# A minibinder against a cyclic nucleotide-binding domain

Our starting point was a 66-residue helical minibinder, lying against a largely helical face of a cyclic nucleotide-binding domain-containing protein from Actinomycetota. Every structure and binding outcome here was computed, not measured.

The target sequence: MTKFVDEVANIPLFSACSKKDLQRLSRAADELSISAGTDLTVEGTIGREAFVLLSGRAAVLKAGVKVATLGPGDHFGELSLLDGGLRTATVTATTDLTVLVLSKPAFNGVLDEIPTLAHKLLVSVAHRLRESEQSLNH

The starting binder: QLPPFNIDQISPRTRRTMIRTAREDGEIAPIFAELLEEAARVASSPEAREEEGLRLLLTLVERHSV

Co-folded model of the target and the binder:
Amino acid sequence: MTKFVDEVANIPLFSACSKKDLQRLSRAADELSISAGTDLTVEGTIGREAFVLLSGRAAVLKAGVKVATLGPGDHFGELSLLDGGLRTATVTATTDLTVLVLSKPAFNGVLDEIPTLAHKLLVSVAHRLRESEQSLNH
Amino acid sequence: QLPPFNIDQISPRTRRTMIRTAREDGEIAPIFAELLEEAARVASSPEAREEEGLRLLLTLVERHSV
């Protein structure tokens, strides 16, 4: 509990979570180490997990083209869990990583039980829309 | 390639929180207001309008997350 809280307290997605919320999250999430070169998601496959990057860097590829770099505090894989659809991108570790991993049932459970997390998730994903620039002008 | 976003996979409680967020957040609310106007063309009730607005928002997010 204390190590988990200290580790994640500064991540924007969790920044409005109470200590009780973080304790709930700690029971739902696994922390994993991932070697450089590993694909965490593969475009066009069924998604089973959502991820939060704790350390290291990863690349986002669409149709084989790198379109973004992820770093500590970024999350990914959640949209395919929200709609039950396929992964929309491949995310590949470019360094060794540490990640938090939530299974689909765990992810849905924490969203139901932690309203501040559902709020922060929507804000975070909507900011990506603003950064893309294309949708807001049309 | 992407199919329409299926908000039915999101629990009713989480959908209500997301709708409230979309209506109240300073950066999202203007976009969501436009999507609610679009949703009104197909939605038969105020509640259905808000859910269609959320579906449209998440569709845009998914298509433009790069």
């Amino acid at each position: 509990m204390t190590k988990f809280v200290d580790e994640v307290a500064n991540i924007p997605l969790f920044s409005a979570c109470s200590k009780k919320d973080l304790q709930r999250l700690s029971r739902a999430a696994d922390e994993l180490s991932i070697s450089a070169g590993t694909d965490l998601t593969v475009e066009g496959t069924i998604g089973r997990e959502a991820f939060v990057l704790l350390s290291g860097r990863a690349a986002v590829l669409k149709a084989g083209v790198k379109v973004a770099t992820l770093g500590p505090g970024d999350h990914f894989g959640e949209l395919s869990l929200l709609d039950g659809g396929l992964r929309t991108a491949t995310v590949t570790a470019t360094t060794d990583l540490t990640v938090l991993v939530l299974s689909k049932p765990a992810f849905n459970g924490v969203l139901d039980e932690i309203p501040t997390l559902a709020h922060k998730l929507l804000v975070s994903v909507a900011h990506r829309l603003r950064e893309s620039e294309q949708s807001l002008n049309h | 390639q992407l199919p329409p976003f299926n908000i039915d996979q999101i629990s009713p409680r989480t959908r209500r929180t997301m709708i409230r967020t979309a209506r109240e957040d300073g950066e999202i609310a203007p976009i969501f207001a436009e999507l609610l106007e679009e949703a009104a063309r197909v939605a038969s009730s105020p509640e259905a309008r808000e859910e269609e607005g959320l579906r449209l928002l998440l569709t845009l997010v998914e298509r433009h997350s790069v």

The binder's opening loop laid Phe5 and Ile10 against target Leu82. Its first helix ran past target Asp112, His119 and Leu122, and its third covered target Val125 and Leu129. Between those helices, binder Glu27 paired with target Arg130. Each new design was built on the best so far, which we'll call the current lead.

## 1. Asn6Ala and Ile10Val

We began in the binder's opening loop, where Asn6 grazed target Leu82 and Asp83, and Ile10 rested on that same leucine. In the prediction, these mutations appeared to compromise binding severely. No reliable pose emerged. Shortening Ile10 may have weakened a hydrophobic contact, but the two effects could not be separated.

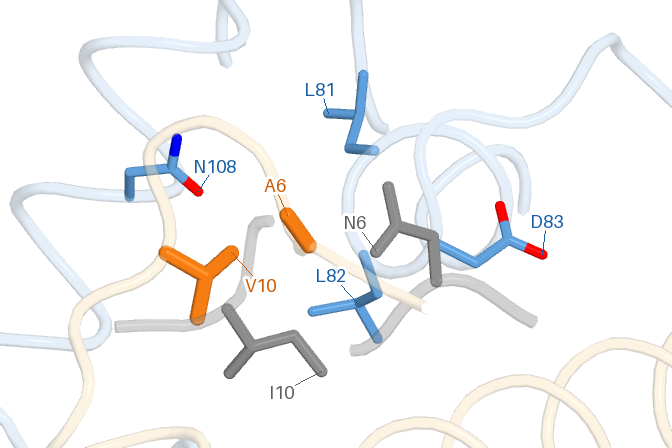
Ile10Val and Asn6Ala near target Leu82 and Asp83, with old side chains gray, new ones orange and target residues blue. These views use one predicted model apiece and draw its polar contacts as dashes; the text goes by what most predictions agree on, which may be fewer bonds.

## 2. Thr14Tyr

In the binder's first helix, Thr14 touched target Leu111 and hydrogen-bonded to target Asp112. With tyrosine there, the predicted strength of binding shrank sharply, and the binder could not be placed with confidence. The ring was probably too large for a site that suited a small hydroxyl side chain.

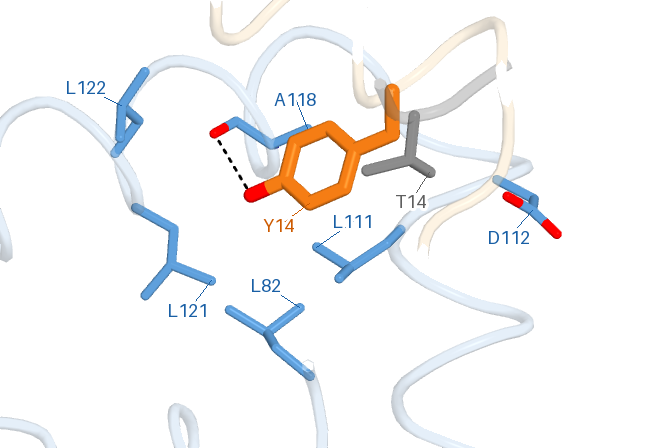
Thr14Tyr among target Leu111, Asp112 and Ala118.

## 3. Glu62Arg

Glu62, in the binder's third helix, lay against target Thr88 and near the like charge of target Asp83. Compared with the starting design, this variant ranked higher for predicted binding and became the current lead.

Arginine kept the threonine contact and formed a salt bridge with the aspartate, while binder His64 gained a contact with target Ser132. Turning repulsion into attraction was the likely benefit.

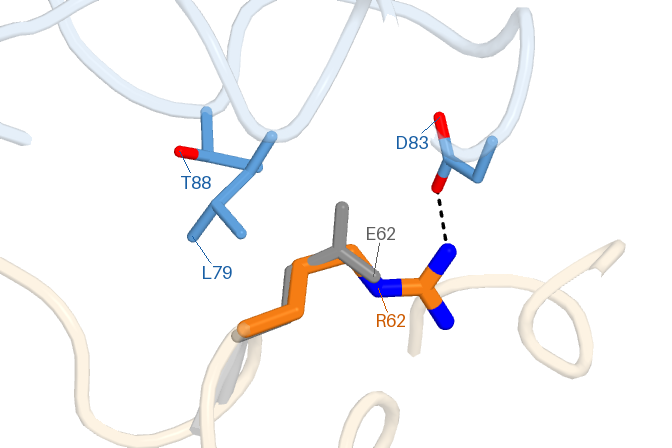
Glu62Arg beside target Leu79, Asp83 and Thr88.

## 4. Asn6Val and Met18Phe

Binder Asn6 only brushed the target, whereas Met18, in the first helix, sat against target Leu82 and Leu122. The pair brought a gain in predicted affinity, and both were carried forward.

Val6 remained peripheral. Phe18 held both leucines and added target Ala118, though binder Gln9 slipped off target Asp83. The ring plausibly filled this hydrophobic patch better, but neither mutation was tested alone.

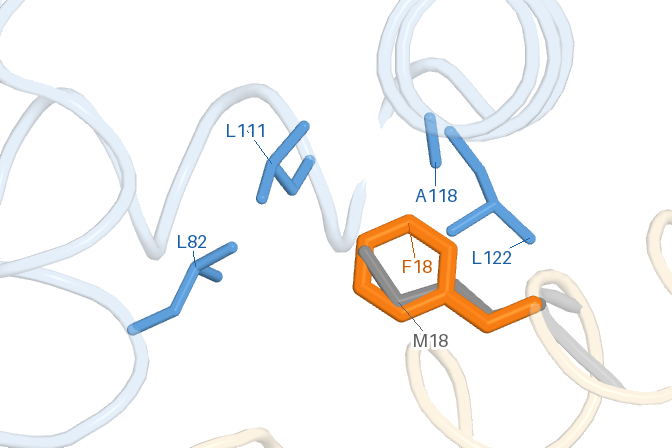
Met18Phe among target Leu82, Ala118 and Leu122.

## 5. Phe18Leu and Val61Trp

Next, that phenylalanine changed along with Val61, which sat in the binder's third helix against target Leu79, Val125, Ala126 and Leu129. Computed affinity went far down, leaving no dependable pose. Tryptophan may have overcrowded one site, leucine may have underfilled the other, or both.

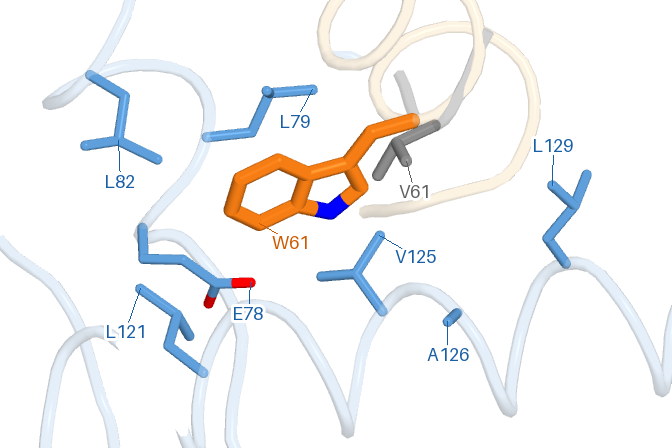
Val61Trp among target Leu79, Val125, Ala126 and Leu129.

## 6. Glu27Asp

Binder Glu27, in a loop, hydrogen-bonded to target His127 and formed a salt bridge with target Arg130. Shortening it appeared neutral for predicted binding, so the current lead stayed. Aspartate kept only the salt bridge, suggesting that the hydrogen bond contributed little.

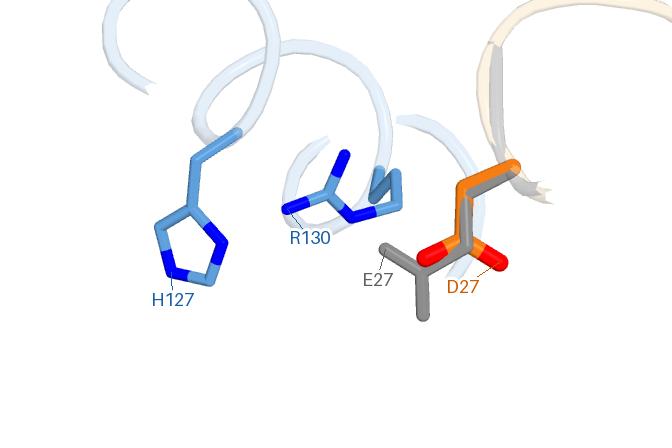
Glu27Asp beside target His127 and Arg130.

## 7. Phe5Tyr, Phe18Asn and Asp25Met

Binder Phe5 leaned on target Leu82 and Asp83, binder Phe18 occupied its hydrophobic patch, and the binder's loop residue Asp25 skimmed target Val123. For this variant, modelled binding strength fell steeply, and no trustworthy pose was found. A polar asparagine among leucines was a reasonable suspect, though the other mutations may have contributed.

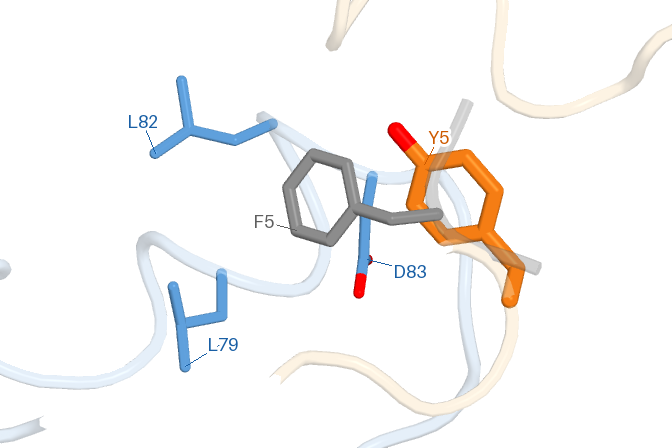
Phe5Tyr near target Leu79, Leu82 and Asp83.

## 8. Leu2Pro, Thr21Val and Leu57Phe

Thr21, in the binder's first helix, touched target His119 and Leu122 and hydrogen-bonded to the histidine. Binder Leu2 just reached target Thr88, and binder Leu57 grazed target Leu122 and Leu129. Against the current lead, this design ranked lower for predicted binding.

Pro2 made no lasting contact, while Phe57 settled on target Leu122 and Ala126. Val21 kept its neighbours but had no hydroxyl for the hydrogen bond. That loss may have outweighed the new packing, although it was not isolated.

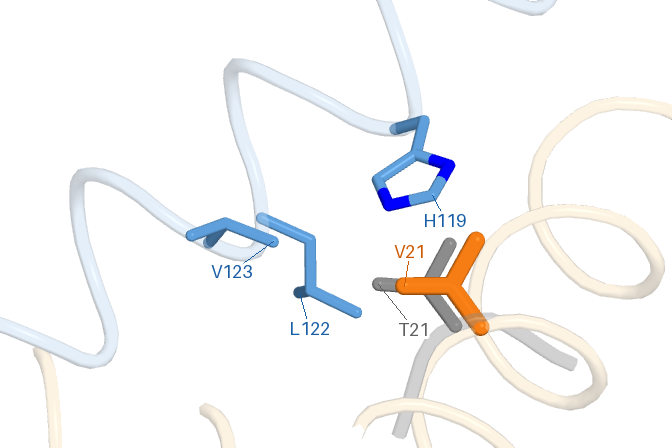
Thr21Val beside target His119, Leu122 and Val123.

## 9. Ala22Leu

One residue along that first helix, Ala22 scarcely reached target Leu122. Leucine here gave a loss in predicted affinity.

It did make firmer contact, and binder Gln9 gained contacts too. But binder Phe5, Thr17 and Ile28 came away from target Leu82, Ala118 and Val123, respectively. The added bulk probably shifted how the binder sat.

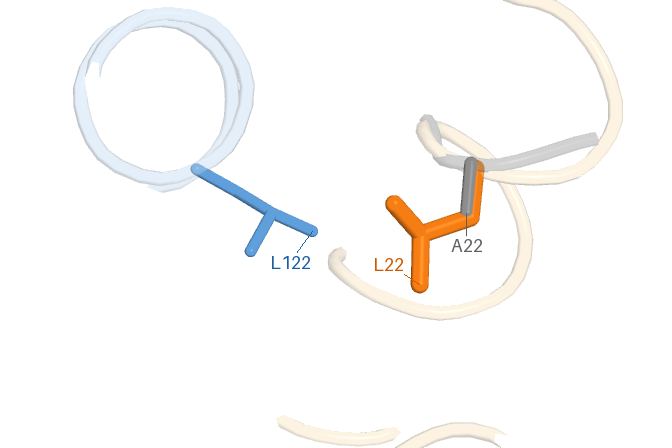
Ala22Leu next to target Leu122.

## 10. Leu58Arg

Leu58, in the binder's third helix, also lay at the fringe of target Leu122. With arginine, expected affinity dropped a long way, and the complex had no convincing arrangement. So faint a contact did not explain this. Perhaps the leucine supported the binder's own fold, or charge was poorly tolerated beside the hydrophobic patch.

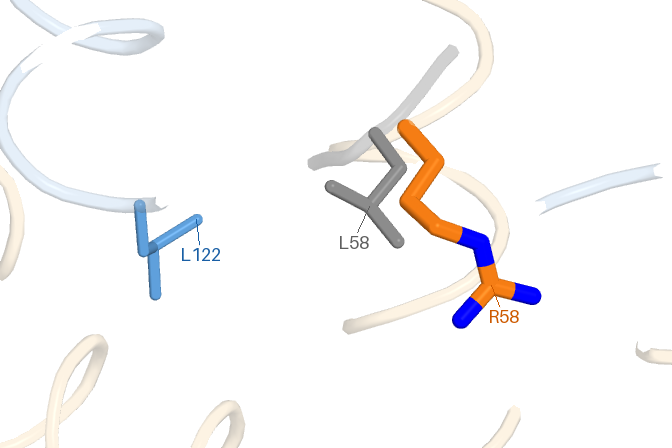
Leu58Arg near target Leu122.

## 11. Val6Asn, Glu27Asp and Val61Leu

Binder Val6 hovered by target Leu82 and Asp83, binder Glu27 engaged target His127 and Arg130, and binder Val61 occupied the patch around target Val125. Together, the mutations appeared to boost predicted binding, and this became the current lead.

The restored Asn6 made a backbone hydrogen bond to target Asp83, and Asp27 kept the glutamate's contacts. Leu61 held target Val125, Ala126 and Leu129 but left target Leu79, which binder Ser65 now touched. Since Glu27Asp alone had been neutral, the benefit plausibly came from the other mutations or the combination.

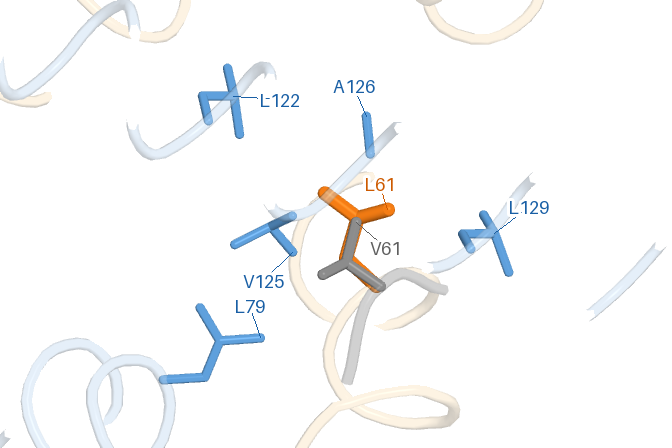
Val61Leu among target Leu79, Val125, Ala126 and Leu129.

## 12. Arg62Asn, Ser65Ile and Val66Asp

At the binder's far end, Arg62 paired with target Asp83, Ser65 hydrogen-bonded to target Lys62 and Thr88, and Val66 lay on target Val60 and Phe76, bonding backbone to backbone with target Gly77. The predicted strength of binding shrank greatly.

Asn62 now touched target Leu79, Ile65 moved to target Val125 and Arg128, and Asp66 made only glancing contacts. Losing both the salt bridge and the tail's attachment probably accounted for the drop.

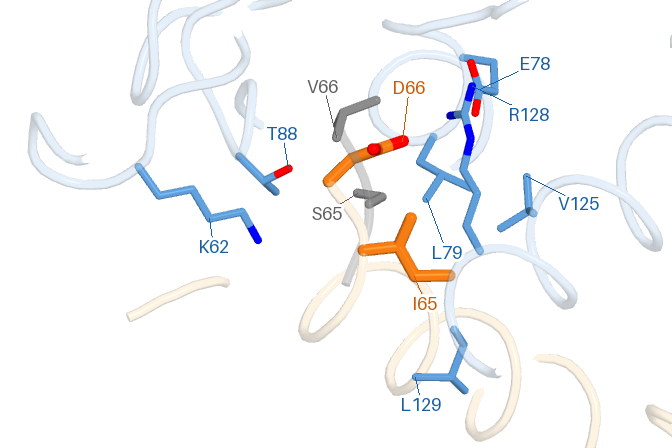
Val66Asp and Ser65Ile near target Lys62, Thr88, Val125 and Arg128.

## 13. Thr21Asn and Asp27Trp

Both binder residues had polar partners: target His119 for Thr21, and target His127 and Arg130 for Asp27. Set beside the current lead, the variant ranked far lower for modelled binding.

Asn21 still touched the histidine but lost its hydrogen bond and its contact with target Leu122. Trp27 spread over target Ala126, Leu129 and Arg130. That packing apparently could not replace what was lost, though neither mutation could be blamed alone.

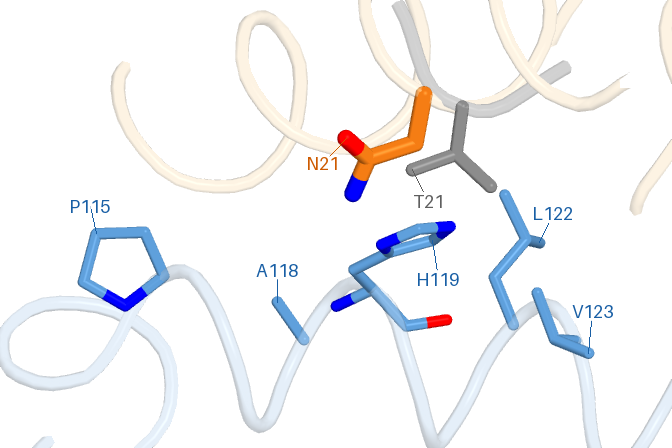
Thr21Asn near target Ala118, His119 and Leu122.

## 14. Asn6Ser, Asp27Ala and Ser65Ala

Here the binder's loop residues Asn6, Asp27 and Ser65 were trimmed; their partners included target Asp83, Arg130 and Thr88, respectively. Predicted affinity came out about level, and the current lead was kept.

Ser6 and Ala65 preserved the backbone hydrogen bonds, which need no polar side chain. Ala27 still touched the arginine without a salt bridge, suggesting that this charge pair was dispensable here.

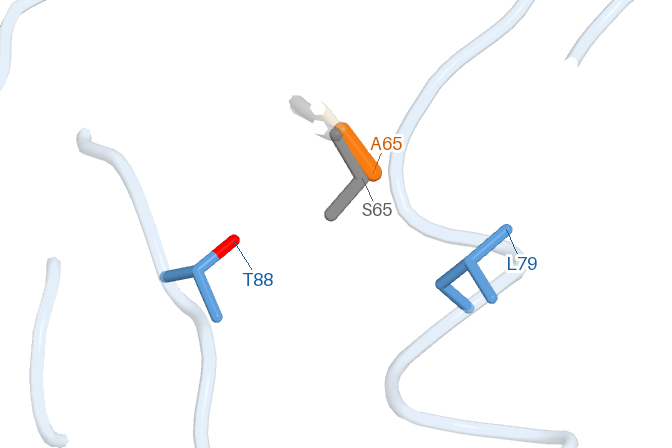
Ser65Ala beside target Leu79 and Thr88.

## 15. Phe5Trp, Asp27Phe and Leu58Gln

Binder Phe5 covered target Leu82 and Asp83, binder Asp27 paired with target Arg130, and binder Leu58 brushed target Leu122. Computed affinity went sharply down.

Trp5 lost target Leu82, and neighbouring Asn6 lost its backbone hydrogen bond. Phe27 traded polar bonds for packing, much as tryptophan had, while Gln58 only grazed target Asp83. A displaced opening loop, bulk at position 27 or polarity at position 58 could each have contributed.

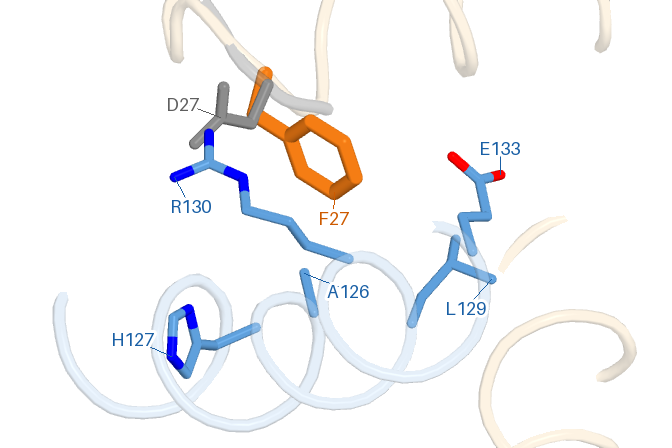
Asp27Phe among target Ala126, His127, Leu129 and Arg130.

## 16. Ala22Val

We returned to binder Ala22, at the edge of target Leu122. In the prediction, valine appeared to compromise binding. It pressed against that leucine, but binder Ile28 lost its own contact there, and binder Asp27 lost its hydrogen bond to target His127. As with leucine, extra bulk seemed to cost contacts elsewhere.

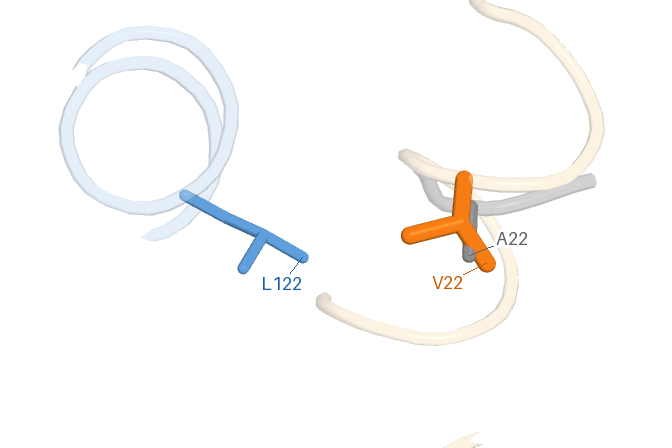
Ala22Val next to target Leu122.

## 17. Gln9Ser

In the binder's opening loop, Gln9 touched target Asp83 and Gly84 and hydrogen-bonded to target Lys104. With serine, predicted binding strength held about steady, so the current lead stayed. Serine bonded instead to the backbone of target Leu82, perhaps offsetting the lost contacts.

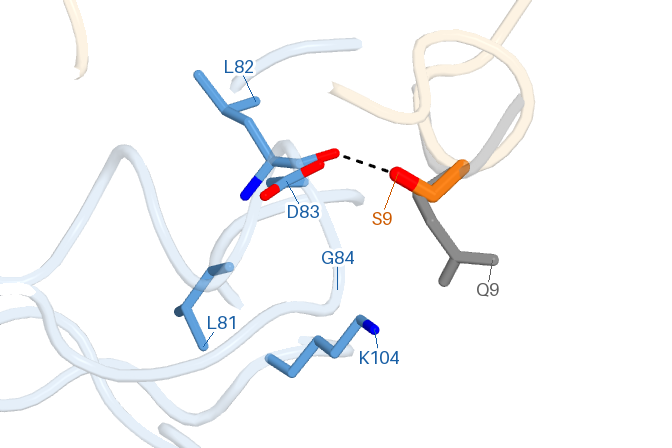
Gln9Ser near target Leu82, Asp83, Gly84 and Lys104.

## What the predictions favored

The best overall was design 11, which carried Met18Phe, Glu27Asp, Val61Leu and Glu62Arg. It ranked far above the start for predicted binding, with a confidently modelled interface.

Its sequence: QLPPFNIDQISPRTRRTFIRTAREDGDIAPIFAELLEEAARVASSPEAREEEGLRLLLTLLRRHSV

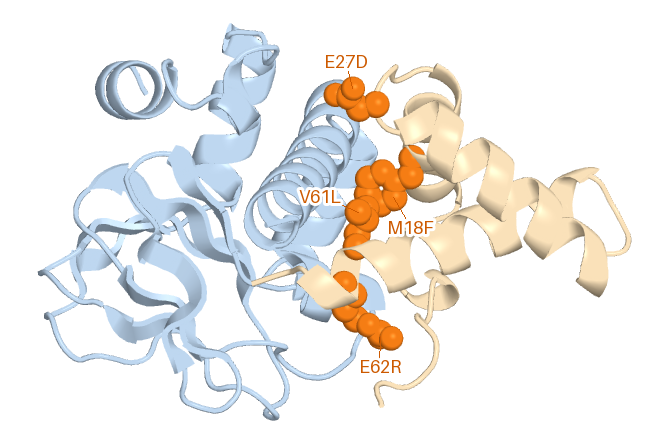
The whole final complex, with the target pale blue, the binder pale orange and side chains that differ from the start as orange spheres.

So what did this target want? The predictions favored well-fitted hydrophobic side chains: binder Phe5, Ile10 and Phe18 around target Leu82, and binder Leu61 against target Val125 and Leu129. They also favored threonines at binder positions 14 and 21, bonding to target Asp112 and His119, and a tail held by backbone hydrogen bonds and a nonpolar Val66. Much of that rested on combined mutations. The clearest single lesson was a positive charge at binder position 62, facing target Asp83.

Binder positions 6, 9, 27 and 65 tolerated some smaller side chains. The predictions argued against enlarging binder Ala22, or putting tyrosine at 14 or arginine at 58. Less directly, they discouraged a polar residue at 18, aromatic rings at 27 and tryptophan at 61.